# Minibinder designs against a Desulfuribacillus CBS domain-containing protein

The target was a CBS domain-containing protein from Desulfuribacillus.

Target sequence: MLLVSEFRNTPAVTVEPSTSLKECLDIMERERFRHLLVIEAGKLVGIVVRKDIEGALRQPSRYPETPVEWVMSKNLVTVNNDTSLLDALKLMKKYKYSGLPVMDGDQVAGMFTETDVVKAFIAIIERENIS

Starting binder sequence: SYFDEDDEEAEAIIERAFREPGVLDETSLEAIAGYRLYFDRAIDILERIEATGEPPDEDEREVIRNYLASRRAFLEYMRAKLQ

Structure prediction before any mutation:
Amino acid sequence: MLLVSEFRNTPAVTVEPSTSLKECLDIMERERFRHLLVIEAGKLVGIVVRKDIEGALRQPSRYPETPVEWVMSKNLVTVNNDTSLLDALKLMKKYKYSGLPVMDGDQVAGMFTETDVVKAFIAIIERENIS
Amino acid sequence: SYFDEDDEEAEAIIERAFREPGVLDETSLEAIAGYRLYFDRAIDILERIEATGEPPDEDEREVIRNYLASRRAFLEYMRAKLQ
Repeated sequence: MLLVSEFRNTPAVTVEPSTSLKECLDIMERERFRHLLVIEAGKLVGIVVRKDIEGALRQPSRYPETPVEWVMSKNLVTVNNDTSLLDALKLMKKYKYSGLPVMDGDQVAGMFTETDVVKAFIAIIERENIS
Repeated sequence: SYFDEDDEEAEAIIERAFREPGVLDETSLEAIAGYRLYFDRAIDILERIEATGEPPDEDEREVIRNYLASRRAFLEYMRAKLQ
């Protein structure tokens, strides 16, 4: 059985719910990430992508100082290190997500992404080749 | 997708190609359709492997190779569109 923990290697980039949209964009640009995980009191409470922030800032009533909690997605789909590769792929397919937060209890441990999926399928083929 | 804007950009180009069929050539459209099909088939193969414990046979390995090739073709297509 192949597990998420065998292939994930992407760290999570996190912010607080009160973090402004402007600061979120600055962090995303500096860290070269398009996704931020929103953590409150050590727990994942939301997820935001750059597209969502940019879309929100095009609205006349939204300002760069707006807290990210007003924009973030609260519809959390996550996995953990013991989640099977199959179950993670089914979640990515079902929800059309290219990446999932990886949890260790209530703590974020990292991300599982399409790059990790590619590595997993290469390993499946190469395992037979190496034998 | 809230985790990879490269995937969203690719999806937008695919959608535009279906609305404006002269934008992409036939090979590019086939690669995009193949990516979606082979991803689903690769998941089915993984499900079979997990259920039986048996490694992939040569037909299943070819499907997985086609998934990897379709993803590679998709990325190469996106790179060419950005030039």

All structures and outcomes were computed predictions, and none was measured in the laboratory.

## The binder's N-terminus and outlying contacts

The first design, F3L with L68E, was predicted to bind better than the start. In helix 1, Phe3 had made no steady contact, whereas Leu3 grazed target Thr10, Pro11 and Arg32. In helix 3, Glu68 kept leucine's packing against target Val118 and Ile122. The pose shifted, and binder Glu11 gained a hydrogen bond to target Thr115, so repositioning may have mattered more than either side chain. This design became the running best.

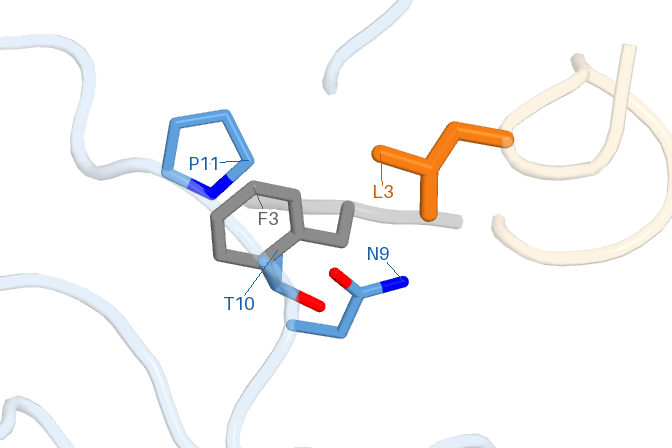
F3L near target Asn9, Thr10 and Pro11, with the old binder overlaid on the new pose (old side chain gray, new orange, target residues blue). Only one of the repeated predictions is pictured each time, with dashes for its possible hydrogen bonds; only those that persist from model to model count as bonds in the text.

L3G with R65F was expected to reduce affinity greatly, and yielded no reliable complex. Leu3 had only brushed the target, as had helix 3's Arg65 at target Ile125 and Asn129. Such light contacts did not explain the loss.

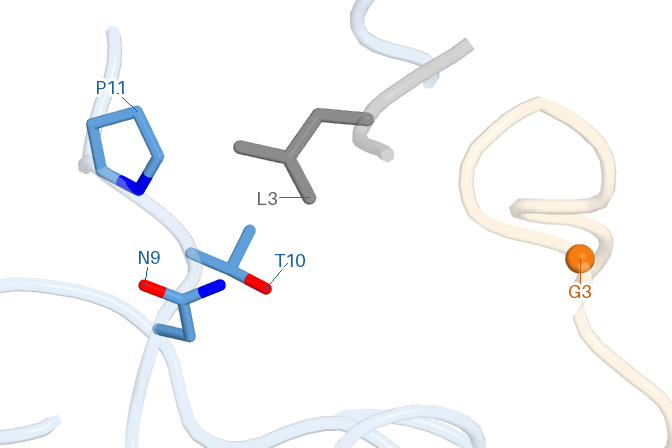
L3G overlaid on the earlier pose, near target Asn9, Thr10 and Pro11.

A design combining E5N, I14T, E50F and E68D was predicted to bind far worse. Helix 1 lost Glu5's salt bridge to target Arg32 and Ile14's packing on target Glu114. In helix 2, Phe50 packed against target Leu2 but could not reproduce glutamate's hydrogen bond to its backbone. The shorter Asp68 no longer reached target Val118.

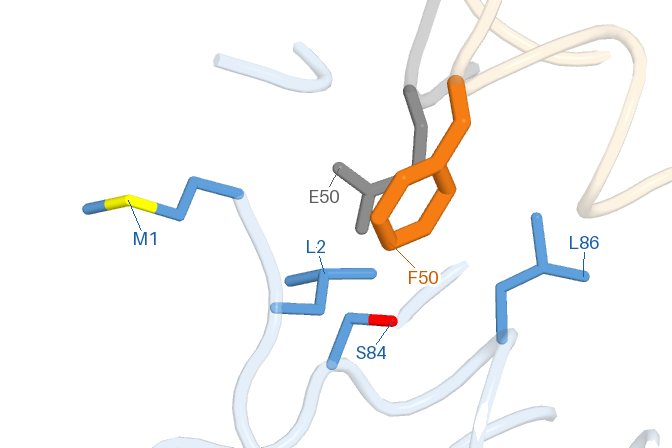
E50F beside target Met1, Leu2, Ser84 and Leu86.

## Helices 1 and 2 and the following loop

E8A and I49Y together were expected to lower affinity sharply. Glu8 had rested against target Phe33 and Arg34, while Ile49 in helix 2 had no steady target contact. No dependable pose emerged to show whether the smaller alanine or the bulkier tyrosine was responsible.

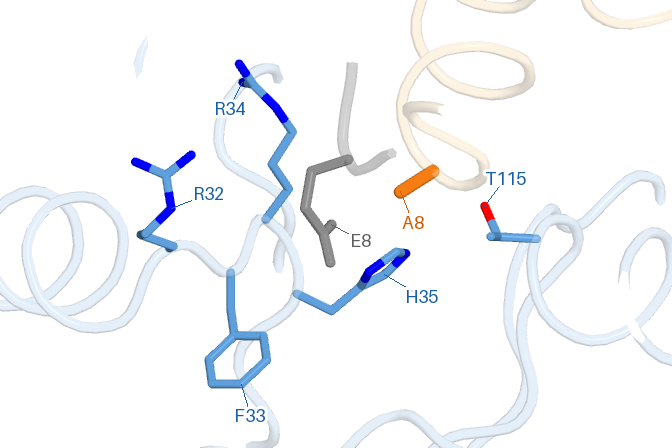
E8A overlaid on the earlier pose, near target Arg32, Phe33 and Arg34.

Much worse binding was predicted for F18R with F39M, which could not be placed confidently on the target. Phe18 in helix 1 had packed on target Lys96, and Phe39 in helix 2 on target Lys93. Aromatic rings can lie against a lysine's hydrocarbon stem, whereas Arg18 may have brought like charges together.

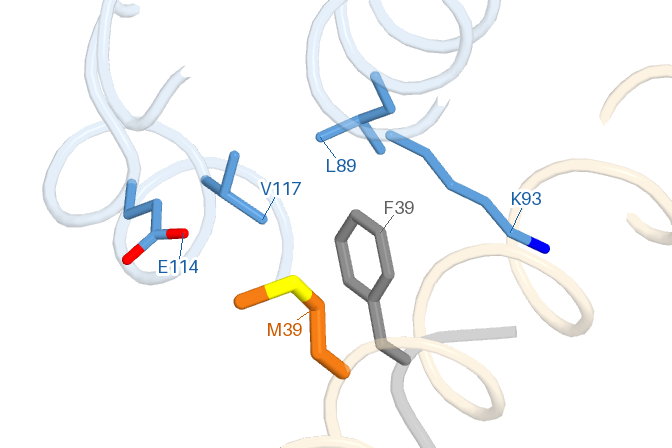
F39M among target Leu89, Lys93, Glu114 and Val117.

The set D7A, E8A, E11D and P56L was expected to enhance affinity. Ala7 gave up a salt bridge to target Lys119, but Ala8 still packed on target Phe33 and Arg34, casting suspicion on I49Y in the earlier pair. Asp11 hydrogen-bonded to target Ser98 and to both the side chain and backbone of target Thr115, despite lying near the like-charged Glu114. In the loop after helix 2, Leu56 kept proline's contacts with target Ile124 and Glu128, reached Ile125, and formed a backbone hydrogen bond to Glu128. No substitution could be credited alone, and all four entered the running best.

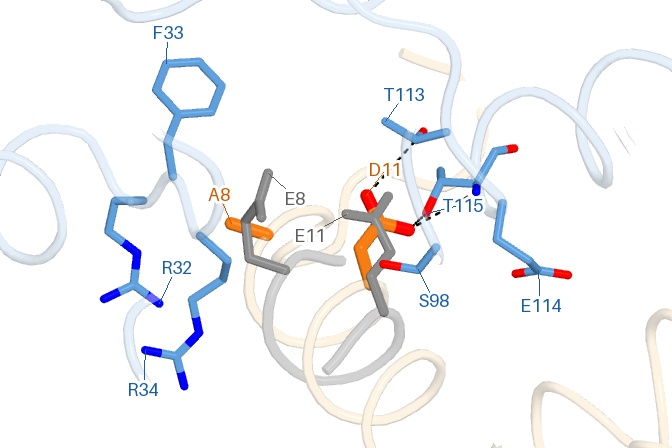
E11D and E8A near target Phe33, Arg34, Ser98, Glu114 and Thr115.

Y35F with L56E was predicted to bind far worse, leaving the pose uncertain. Phenylalanine lacked the hydroxyl through which helix 2's Tyr35 had hydrogen-bonded to target Glu114. Glu56 would have placed a negative charge beside target Ile124, Ile125 and Glu128, probably a poor match.

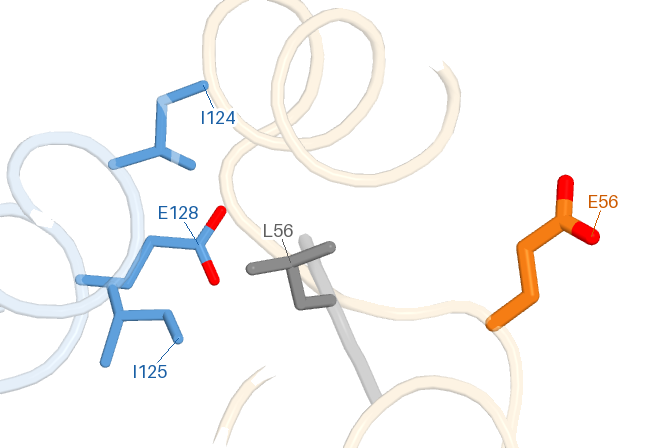
L56E overlaid on the earlier pose, beside target Ile124, Ile125 and Glu128.

For L3G, A8Q, E20D and F39L, the prediction was worse binding. Gly3 lost leucine's packing on target Lys119, and Gln8 touched target Phe33 but not Arg34. In the first loop, the shorter Asp20 lost a salt bridge to target Lys51. Leu39 retained contact with target Leu89 and added Lys93, so the losses seemed to lie elsewhere.

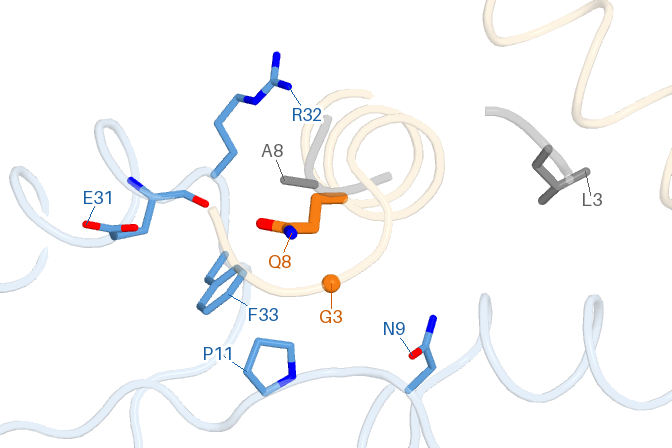
A8Q and L3G near target Asn9, Pro11, Arg32 and Phe33, with the old binder overlaid on the new pose.

## The target's C-terminal helix and neighboring hydrophobic surface

I14H with R61L was expected to reduce affinity substantially. His14 kept isoleucine's packing on target Glu114 and added a hydrogen bond. In helix 3, Leu61 still touched target Ile125 but lost arginine's salt bridge to Glu128 and hydrogen bond to Asn129, which may have outweighed that gain.

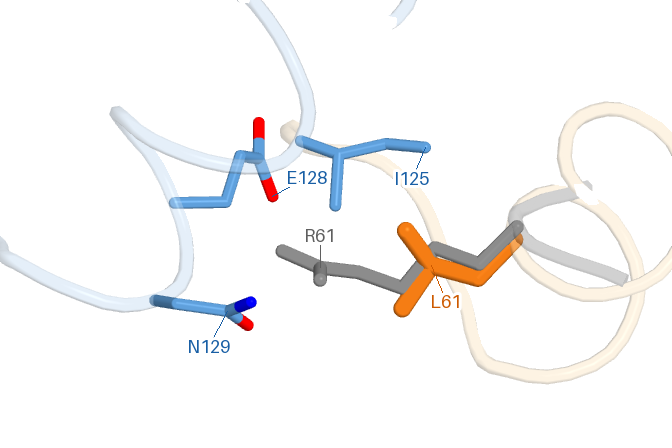
R61L beside target Ile125, Glu128 and Asn129.

The design carrying D11E, A42G, L46M and L56F was predicted to bind much worse and had no credible pose. In helix 2, Ala42 had packed on target Phe121, and Leu46 on target Leu85, Leu86, Leu89 and Phe121. Glycine could have loosened the helix and methionine altered this close fit, although the larger side chains at 11 and 56 could also have contributed.

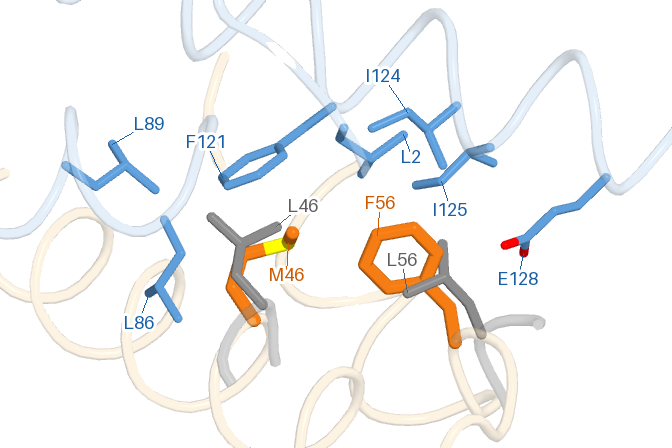
L46M and L56F near target Leu86, Leu89, Phe121, Ile124 and Ile125.

A large drop in affinity was expected from L46D with E47L, and the complex was not reliably modelled. Asp46 would have put a charge into the same hydrophobic patch. Its neighbor Leu47 could not replace glutamate's salt bridge to target Lys90.

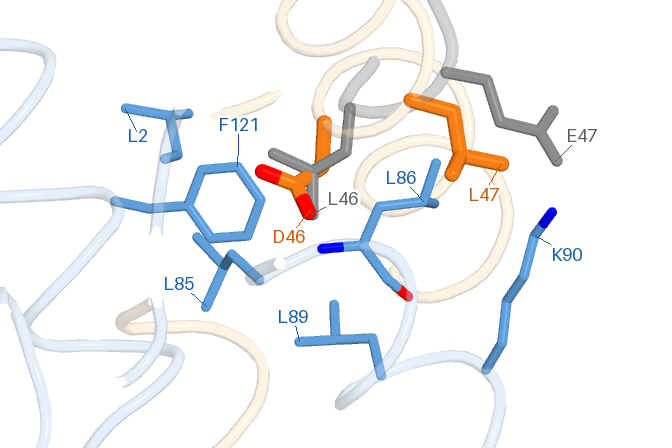
L46D and E47L overlaid on the earlier pose, near target Leu85, Leu86, Leu89, Lys90 and Phe121.

F18V with E47M was predicted to bind far worse, again without a trustworthy pose. Valine offered less surface than the ring that had lain against target Lys96 and Tyr97. Methionine might have preserved Glu47's packing on target Leu86, but not its charge pairing with Lys90.

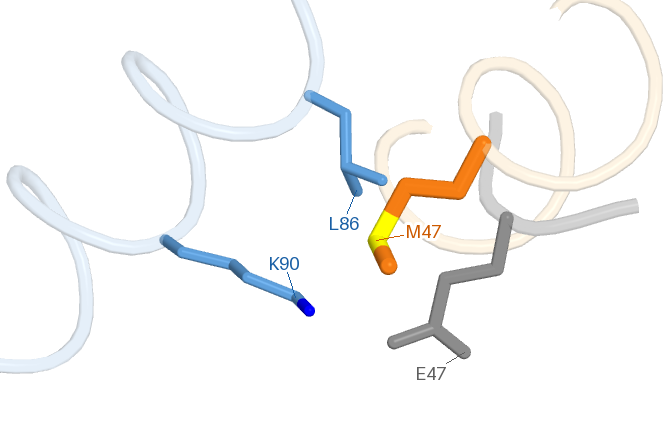
E47M overlaid on the earlier pose, beside target Leu86 and Lys90.

## The target's basic residues and the Thr113–Thr115 segment

R19D with R71L was expected to enhance affinity. At the end of helix 1, Arg19 had hydrogen-bonded to the backbone of target Tyr95 and Lys96. Asp19 instead met target Lys51 through packing and a backbone hydrogen bond, and its negative charge plausibly suited this basic region. In helix 3, Leu71 kept contact with target Val118 while surrendering arginine's salt bridge to Glu114 and hydrogen bond to Thr115. Binder Asp11 also lost its close, like-charge approach to target Glu114. The two substitutions were not separated, and both joined the running best.

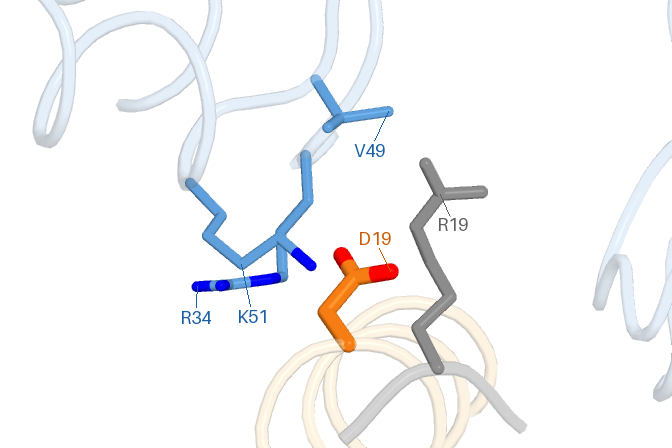
R19D near target Arg34, Val49 and Lys51, with the old binder overlaid on the new pose.

On this background, F18R with F39M was predicted to bind far worse, as it had earlier. Arg18 hydrogen-bonded to the backbone of target Lys96 but lost the ring's packing across Lys96, Tyr97 and Ser98. Met39 held target Leu89 and Glu114 but not Lys93 or Val117. Both positions thus covered less of the target.

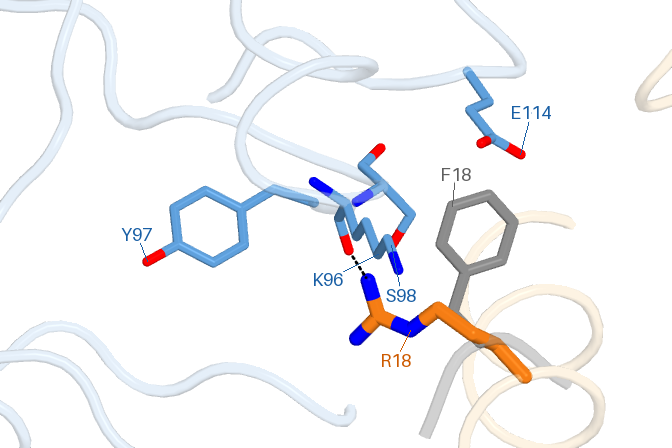
F18R beside target Lys96, Tyr97, Ser98 and Glu114.

A12W with A42I was expected to reduce affinity markedly. In helix 1, Trp12 extended alanine's contact with target Arg34 to Arg32 and Phe33, and Ile42 still packed on target Phe121. However, binder Phe39 lost target Val117 and binder Tyr67 lost target Phe121, suggesting that added bulk disturbed the surrounding fit.

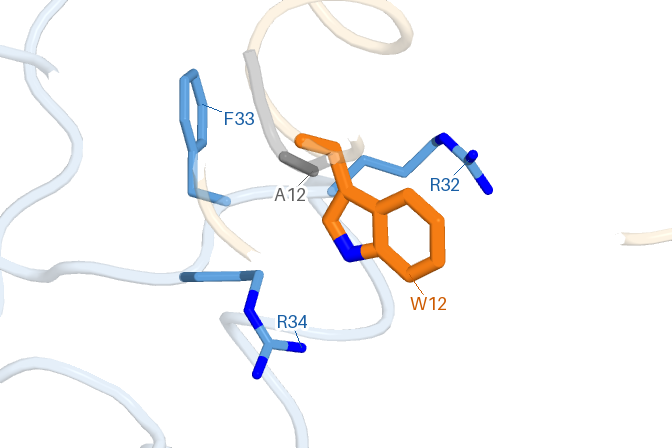
A12W beside target Arg32, Phe33 and Arg34.

Far worse binding was predicted for D11E with L56N. Glu11 reproduced aspartate's contacts with target Thr113 and Thr115. Asn56 touched only target Ile125, losing Ile124 and Glu128 along with the backbone hydrogen bond. The polar loop residue therefore seemed the likelier cause, although it was not tried alone.

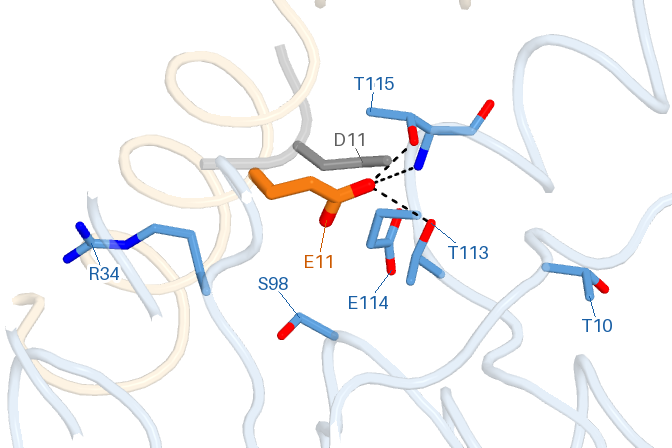
D11E near target Ser98, Thr113, Glu114 and Thr115.

## The overall best design and the target's preferences

The overall best design carried F3L, D7A, E8A, E11D, R19D, P56L, L68E and R71L. It was predicted to bind far better than the start, with a confidently modelled interface.

Final binder sequence: SYLDEDAAEADAIIERAFDEPGVLDETSLEAIAGYRLYFDRAIDILERIEATGEPLDEDEREVIRNYEASLRAFLEYMRAKLQ

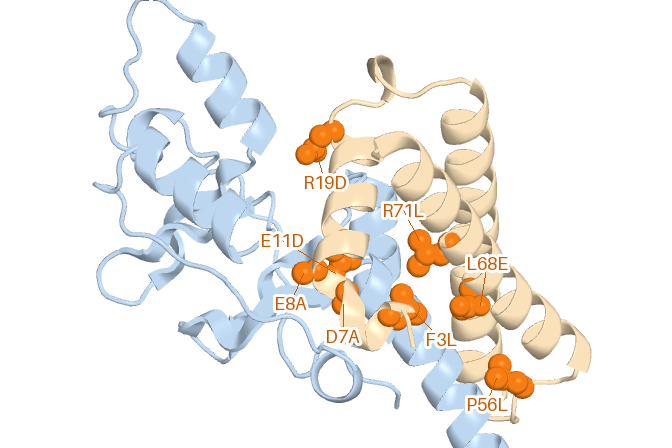
The final complex, with the target in pale blue, the binder in pale orange and side chains that differ from the start as orange spheres.

Because substitutions always came in groups, preferences at single positions remained inferences. The predictions favored a hydrophobic center, with binder Phe39, Ile43, Leu46, Ile64 and Tyr67 covering target Leu85, Leu86, Leu89, Val117 and Phe121, and a small alanine at 42. At the margins, they favored an aromatic ring at binder position 18 against target Lys96 and Tyr97, and leucine at 56 against target Ile124 and Ile125.

Around this center, the favored pattern was complementary polar chemistry. Binder Asp11 hydrogen-bonded to target Thr113 and Thr115, and binder Tyr35 to target Glu114. Binder Glu47 paired with target Lys90, binder Arg61 with target Glu128, and binder Asp19 lay beside target Lys51.

The predictions argued against designs that put charge at binder position 46, polar side chains at 56, or extra bulk at 12 and 42. They likewise disfavored those that removed the ring at 18 or the charges at 47 and 61.